The target was the DUF559 domain-containing protein from Plesiomonas shigelloides.

Target sequence: MLVMSEIEARRLLGGQSAIKAKPTSDAKNKKAQERKLRSEVFAQLVGLPKPVSEYVFHPTRKWRLDFAWPEYRLALEIHGGVYSGGRHTRGAGFTEDREKMNEAALLGWTVIEATAEQVRSGKLRGWVERALQRRRIGG

Starting minibinder: SAEEELEEEIAEIRRYYEYLFNRVRSFFQRATEEIRAAAAEASEGEEESEELDEEVEELLDLIEEYYYDRLFEISEEMEREIEEIRRRLEEAA

Here is the predicted structure of the unmutated complex.
Amino acid sequence: MLVMSEIEARRLLGGQSAIKAKPTSDAKNKKAQERKLRSEVFAQLVGLPKPVSEYVFHPTRKWRLDFAWPEYRLALEIHGGVYSGGRHTRGAGFTEDREKMNEAALLGWTVIEATAEQVRSGKLRGWVERALQRRRIGG
Amino acid sequence: SAEEELEEEIAEIRRYYEYLFNRVRSFFQRATEEIRAAAAEASEGEEESEELDEEVEELLDLIEEYYYDRLFEISEEMEREIEEIRRRLEEAA
């Protein structure tokens, strides 16, 4: 068993005394929230085939699917509790998202979309299990 | 019965791997907590805490990736053992 030792982690940071830094910005909170959501998705998927993160599915565009099983043409798009970002949700960003999803469908992808709440409730796992079972040979 | 013995053997395998899952999870949680605590202490009174925060977040990302790789590997080993047991019992029948 290969174990990541606490000693190795401590060497990278060195030993330090305790004083807590204040939370500094909305960007730091947003990054932490995105990491937590990604961790929750992985935790829900343990026991299933491992997906590829940030998969580039299109031959000429840089679009990425949050999680993918390319051999099954199955993917996940997770819509976390991000702020709307104001007015751009009605414009190019929204249009590009529709193009991305249409191109995925035309390329034969099945994309399951979920919110953070649906990840935490276990609904996402249930949908993924059903999708994978349909693609596997099994009774 | 043979089916009851099969299910009992599979249940024992699942319990053993659940123990392994819990061990790996505990190690990851403890390591993460210690790294975050050390980073918080290191950032006191220093303006370069933003660069340190980026390095810490990259480290935590690598550790999380390693952690989930291990969990998926353990899960694959478990399923392989269970499938092997089922195959052998079907061949003996």

All structures and effects described here came from computational prediction, and none was measured.

## Variant 1: Ile35 to Val

Ile35, in the binder's first helix, rested against target Leu13. With Val in its place, predicted binding was essentially unchanged, and the starting design remained the reference. Val still reached Leu13, so the extra carbon seemed dispensable. The binder shifted, bringing its Glu50 against target Lys22.

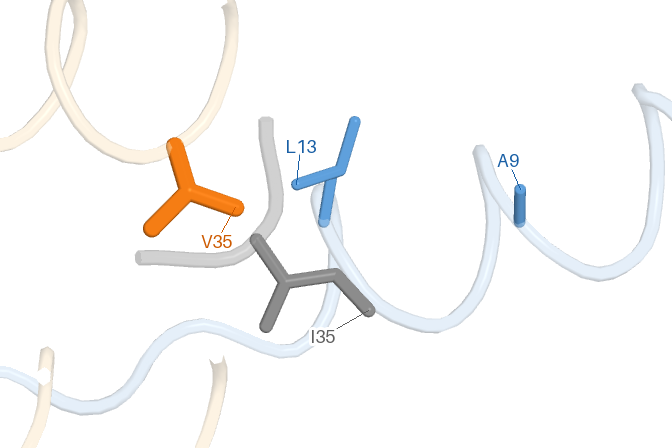
Ile35 to Val near target Ala9 and Leu13, with the old side chain gray, the new one orange and target residues blue, as in all close-ups. The close-ups each come from a single predicted structure, whose polar contacts are dashed; a bond that most other predictions lack is treated as absent in the text.

## Variant 2: Phe72 to Tyr

Phe72, in the second helix, lay against target Phe42, Leu45, Val46, Pro49, Lys50 and Pro51, a largely nonpolar patch where a helix runs into a loop. Changing it to Tyr was predicted to be harmless but no improvement, so the reference stood. Tyr kept that packing and added a hydrogen bond to the Phe42 backbone, which perhaps only repaid the cost of taking its hydroxyl out of water.

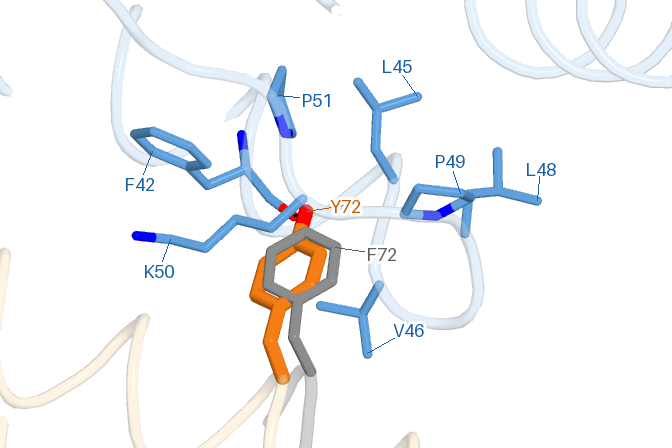
Phe72 to Tyr among target Phe42, Leu45, Val46 and Leu48 through Pro51.

## Variant 3: Glu64 to Met

Glu64, in the second helix, touched target Ser39 and formed a hydrogen bond with it. With Met there, the modelled interface improved, and this variant became the reference. Met gave up the hydrogen bond but lay against target Arg38, Ser39 and Phe42, while a shift brought binder Phe27 onto target Glu6. A long, flexible, nonpolar side chain probably suited the Phe42 ring and the hydrocarbon stem of Arg38.

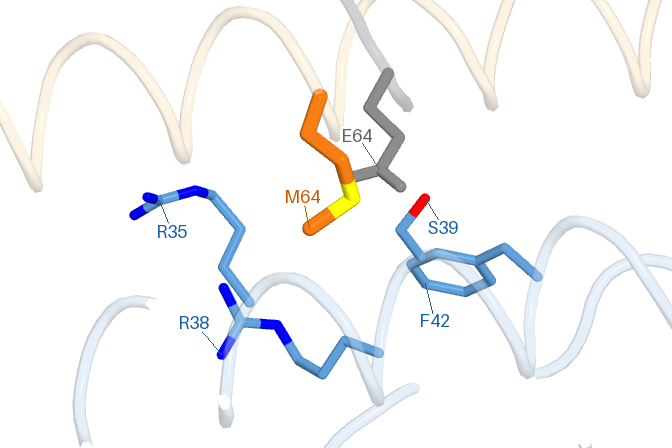
Glu64 to Met beside target Arg35, Arg38, Ser39 and Phe42.

## Variant 4: Phe72 to His

His replaced Phe72 on the nonpolar patch around target Val46 and Pro51. Computed binding went down sharply, and the edit was dropped. No reliable binding arrangement emerged, so new contacts could not be read. Since Tyr had been tolerated, the likely problem was a smaller ring with polar atoms in the ring itself.

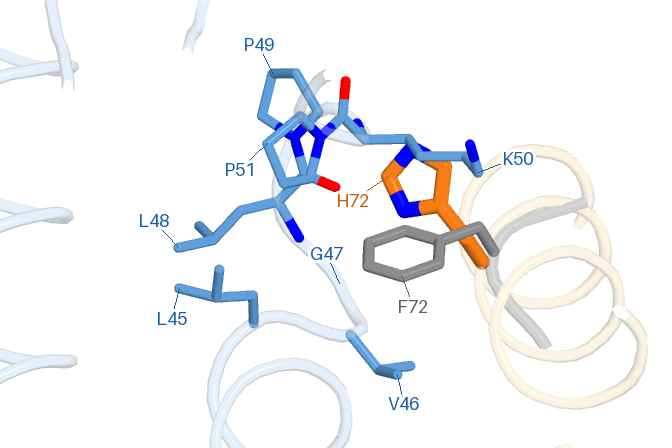
Phe72 to His, overlaid on the reference pose, with target Leu45 through Pro51.

## Variant 5: Glu57 to Asp

Glu57, in the second helix, leaned on target Lys31 and formed a salt bridge with Arg35. The Asp variant scored level with the reference and was not kept. The shorter acid lost Lys31 but retained the bridge, suggesting that charge mattered more than reach. As the binder moved, its Phe27 left target Glu6 and its Phe72 left Pro49.

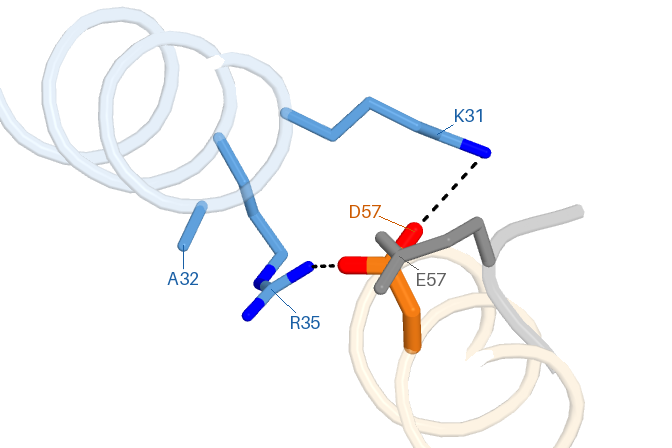
Glu57 to Asp near target Lys31, Ala32 and Arg35.

## Variant 6: Glu46 to Gln, Asp53 to Tyr, Asp69 to Tyr, Phe72 to Leu

Glu46, in the binder's loop, had no lasting target contact. In the second helix, Asp53 and Asp69 paired with target Lys28 and Lys50, respectively, and Phe72 covered the nonpolar patch. Together the edits were predicted to be very harmful, and the reference stayed. The binder could not be placed with confidence. Removing acids that faced lysines, or losing the aromatic ring, could have been responsible, but the effects were inseparable here.

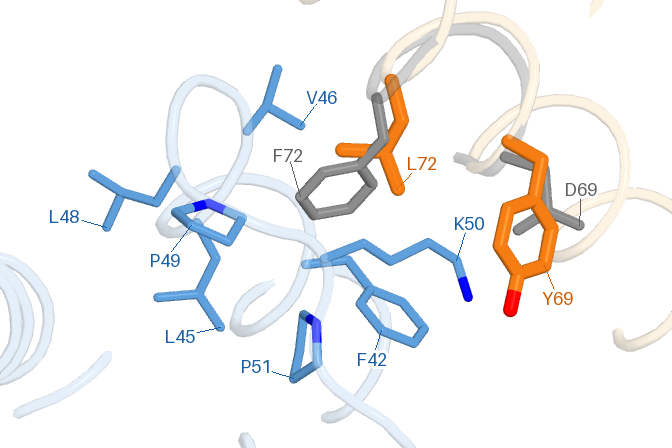
Phe72 to Leu and Asp69 to Tyr, overlaid on the reference pose, with target Phe42, Leu45, Val46 and Leu48 through Pro51.

## Variant 7: Met64 to Asn

Met64 spanned target Arg38, Ser39 and Phe42. Predicted binding was weaker with Asn, so Met was retained. Asn only grazed Ser39 and was probably too short and polar to fill the space. The binder also moved, breaking the salt bridges from its Glu57 to target Arg35 and its Asp61 to Arg38, and drawing Phe72 off target Pro49.

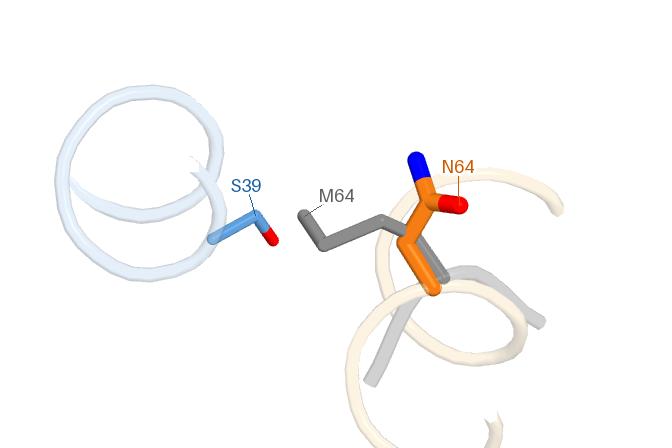
Met64 to Asn near target Ser39, with the old binder overlaid on the new pose.

## Variant 8: Ser43 to Ala

Ser43, in the first helix, had no persistent partner on the target. Ala left computed binding about where it was, and the reference held. Ala found no partner either. In a shifted arrangement, binder Leu59 and Ile63 met target Leu12 and Met4, while binder Phe27 left Glu6 and Ala9, apparently an even trade.

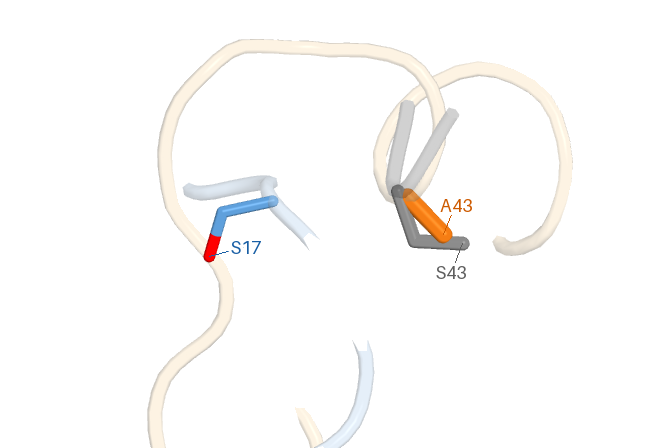
Ser43 to Ala near target Ser17, with the old binder overlaid on the new pose.

## Variant 9: Tyr67 to Lys

Tyr67, in the second helix, made no regular contact with the target. The Lys variant scored above the reference and replaced it. Lys also stayed clear of the target, and binder Tyr68 lost its hydrogen bond to the backbone of target Ser39. The contacts did not explain the gain.

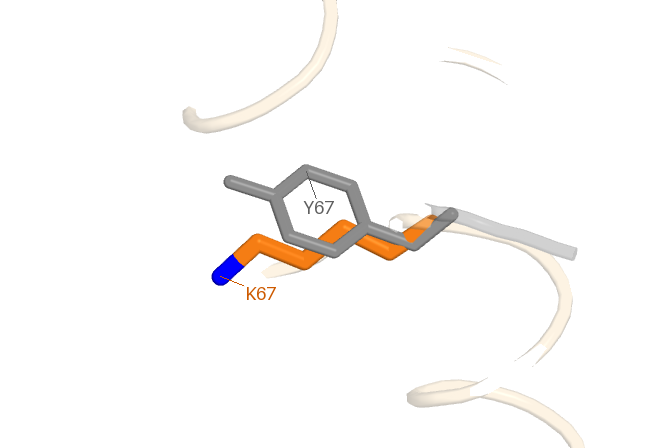
Tyr67 to Lys, with no target residue near enough to draw.

## Variant 10: Glu57 to Gln, Asp61 to Arg, Glu65 to Asp, Asp69 to Arg

These second-helix acids all formed salt bridges with the target: Glu57 with Arg35, Asp61 with Arg35 and Arg38, Glu65 with Arg38, and Asp69 with Lys50. The modelled interface deteriorated severely, and the set was discarded. No dependable complex was predicted. Placing arginines opposite positive target residues plausibly turned attraction into repulsion, although no single edit could be blamed.

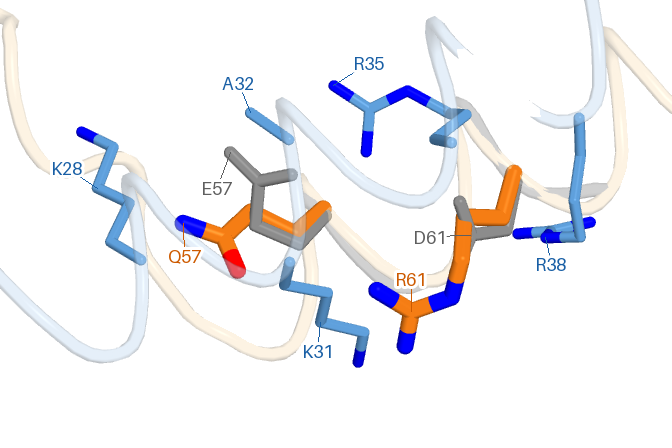
Asp61 to Arg and Glu57 to Gln, overlaid on the reference pose, with target Lys28, Lys31, Ala32, Arg35 and Arg38.

## Variant 11: Phe72 to His

His was tried again, now alongside Lys67, in place of the ring that lay between target Phe42 and Pro51. The variant scored far below the reference and was set aside. Its placement was once more uncertain, reinforcing the inference that this patch needed a larger, more hydrophobic ring.

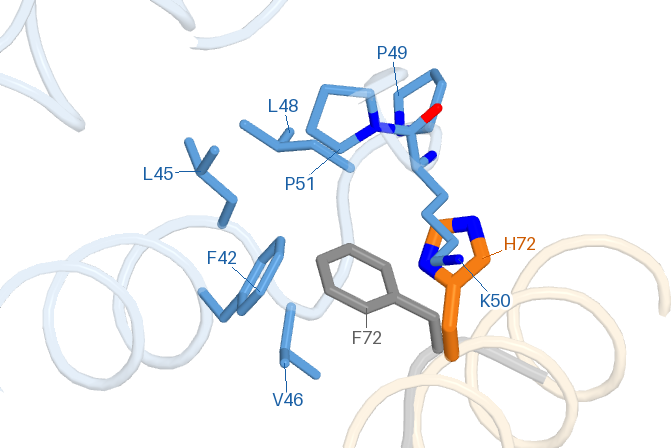
Phe72 to His, overlaid on the reference pose, with target Phe42, Leu45, Val46 and Leu48 through Pro51.

## Variant 12: Glu57 to Asp

Glu57, still touching target Lys31 and paired with Arg35, was shortened to Asp in the newer reference. The edit was predicted to be neutral and was not adopted. Again the Lys31 contact disappeared and the salt bridge survived, so either acid appeared adequate.

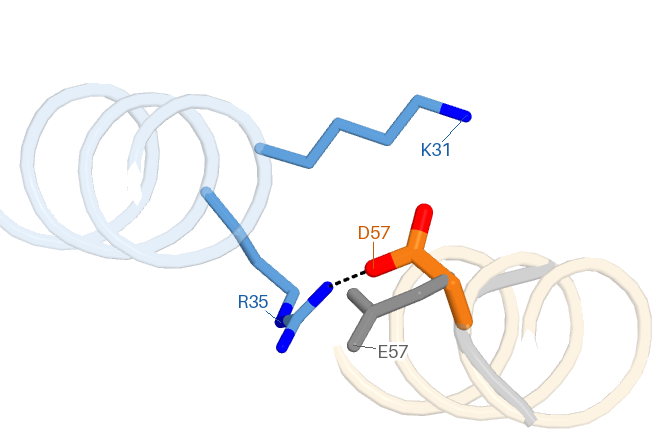
Glu57 to Asp near target Lys31 and Arg35, with the old binder overlaid on the new pose.

## Variant 13: Glu58 to Val

Glu58, in the second helix, had no stable contact with the target. Predicted binding was neither stronger nor weaker with Val, leaving the reference in place. Val merely brushed target Gln16, probably too lightly to matter. A shift also paired binder Glu54 with target Lys31, without evident benefit.

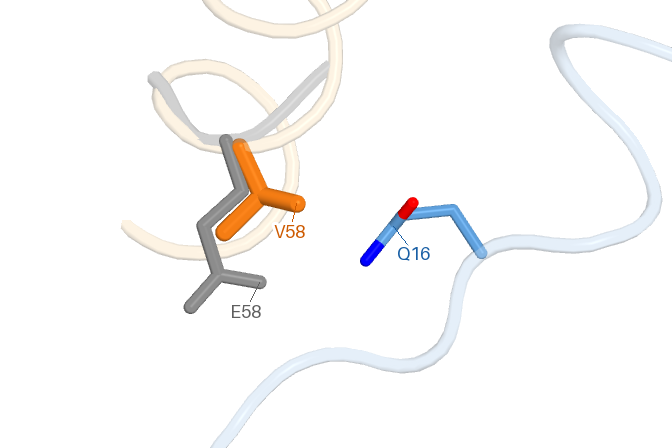
Glu58 to Val near target Gln16, with the old binder overlaid on the new pose.

## Variant 14: Glu58 to Lys, Glu65 to Tyr, Tyr68 to Phe, Glu79 to Asn

Along the second helix, Glu58 lacked a partner, Glu65 paired with target Arg38, Tyr68 lay on target Ser39, Phe42, Ala43 and Val46, and Glu79 skimmed target Gly47. Computed binding went up, and all four edits entered the new reference.

Lys58 made no lasting contact, Tyr65 exchanged the salt bridge for packing against Phe42, Phe68 kept its predecessor's neighbours, and Asn79 formed a hydrogen bond to the Gly47 backbone. With the binder repositioned, its Glu48 paired with target Lys28 and its Met64 left Phe42. Aromatic cover of Phe42 and the new hydrogen bond may both have helped, but no edit was tested alone.

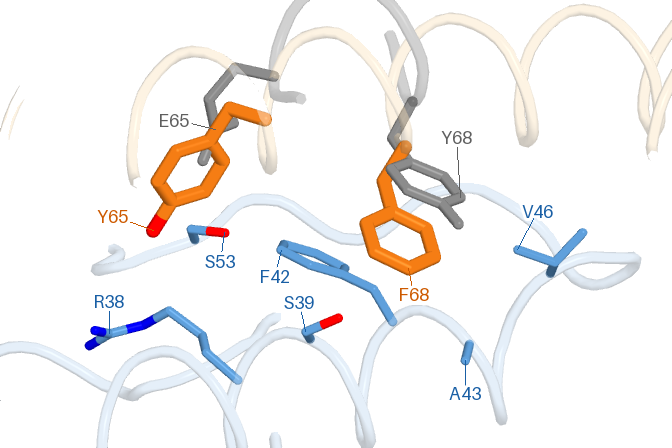
Tyr68 to Phe and Glu65 to Tyr, with target Arg38, Ser39, Phe42, Ala43, Val46 and Ser53.

## Variant 15: Ser43 to Glu

Ser43 still had no consistent contact with the target. With Glu there, the modelled interface neither improved nor deteriorated, and Ser was kept. Glu only just reached target Lys28, while the binder shifted and its Glu48 lost the bridge to that lysine. As with Ala, the position seemed peripheral.

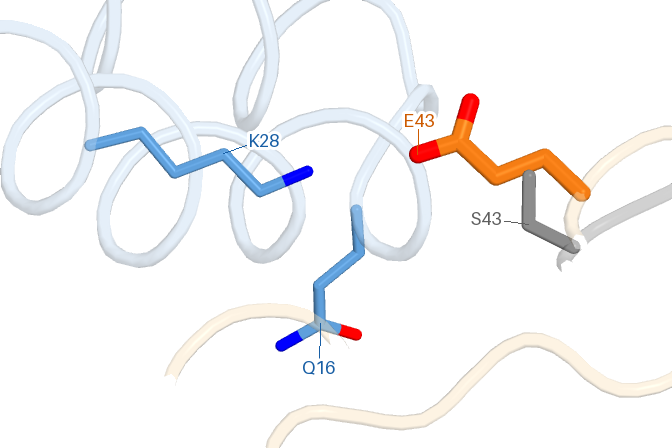
Ser43 to Glu near target Gln16 and Lys28.

## Variant 16: Glu47 to Tyr

Glu47, in the binder's loop, did not engage the target steadily. The Tyr variant scored about the same as the reference and was not carried forward. Tyr47 found no partner either. A shift gave binder Tyr65 a hydrogen bond to target Arg38 but separated binder Glu48 from Lys28, changes that may have cancelled.

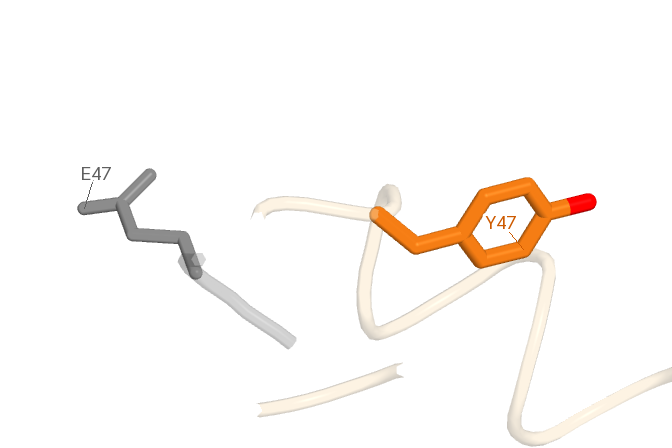
Glu47 to Tyr, with the old binder overlaid on the new pose and no target residue near enough to draw.

## Variant 17: Asp69 to Tyr

Asp69 formed a salt bridge with target Lys50, beside the patch occupied by binder Phe72. With Tyr as the only edit, predicted binding was much weaker, and Asp stayed. The model gave no trustworthy placement. Lost charge pairing, added bulk or both probably mattered. This edit might alone have accounted for variant 6, and variant 10 had also removed this acid.

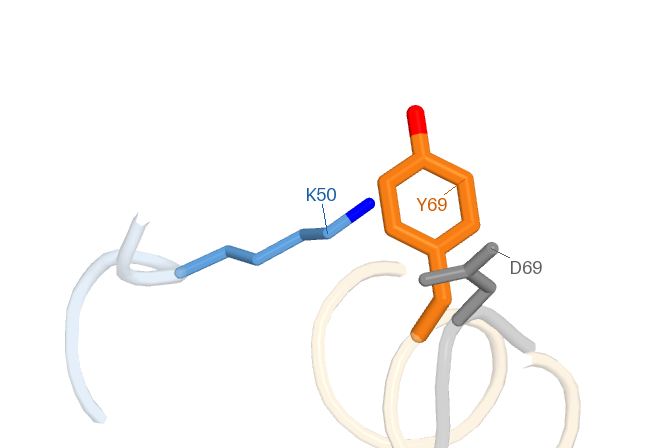
Asp69 to Tyr, overlaid on the reference pose, beside target Lys50.

## Variant 18: Glu46 to Ala, Glu47 to Asp, Met64 to His, Phe72 to Trp

In the binder's loop, Glu46 lightly touched target Gln16 and Glu47 had no partner. Met64 lay along target Arg35, Arg38 and Ser39, and Phe72 sat on the nonpolar patch. Computed binding fell steeply, so the reference was retained. The arrangement was too uncertain to reveal contacts. His may have been too polar at 64, or Trp too bulky at 72, but neither was isolated.

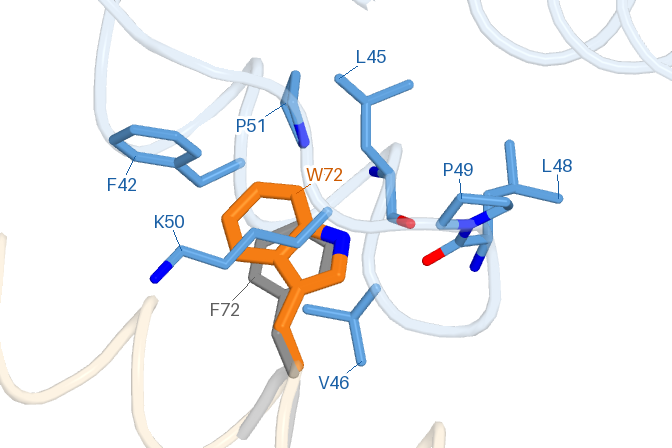
Phe72 to Trp, overlaid on the reference pose, with target Phe42, Leu45, Val46 and Leu48 through Pro51.

## What the predictions favored

The best design was variant 14, which carried Lys58, Met64, Tyr65, Lys67, Phe68 and Asn79. It scored far above the start, with a confidently predicted interface.

Final sequence: SAEEELEEEIAEIRRYYEYLFNRVRSFFQRATEEIRAAAAEASEGEEESEELDEEVEKLLDLIMYYKFDRLFEISEEMNREIEEIRRRLEEAA

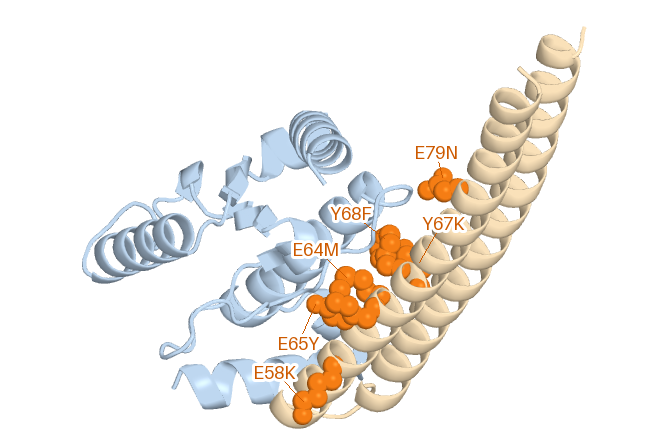
The final complex, with the target pale blue, the binder pale orange and side chains that differ from the start as orange spheres.

The predictions favored a binder whose second helix covered the nonpolar surface from target Phe42 to Pro51. Binder position 72 suited Phe or Tyr, and position 64 preferred Met to Glu or Asn. Tyr65, Phe68 and Leu71 extended the packing, while Ser75 and Asn79 formed hydrogen bonds to the target Gly47 backbone, though their individual contributions were untested.

Around that core, the target's positive residues were matched by binder acids: Asp69 for Lys50, Glu or Asp at 57 with Asp61 for Arg35, and Glu48 and Asp53 for Lys28. Single edits at binder positions 35, 43, 47 and 58 made little difference. The predictions argued against His at 72, Asn at 64 and Tyr at 69 and, on evidence from combined edits only, against placing positive side chains opposite the target's arginines and lysines.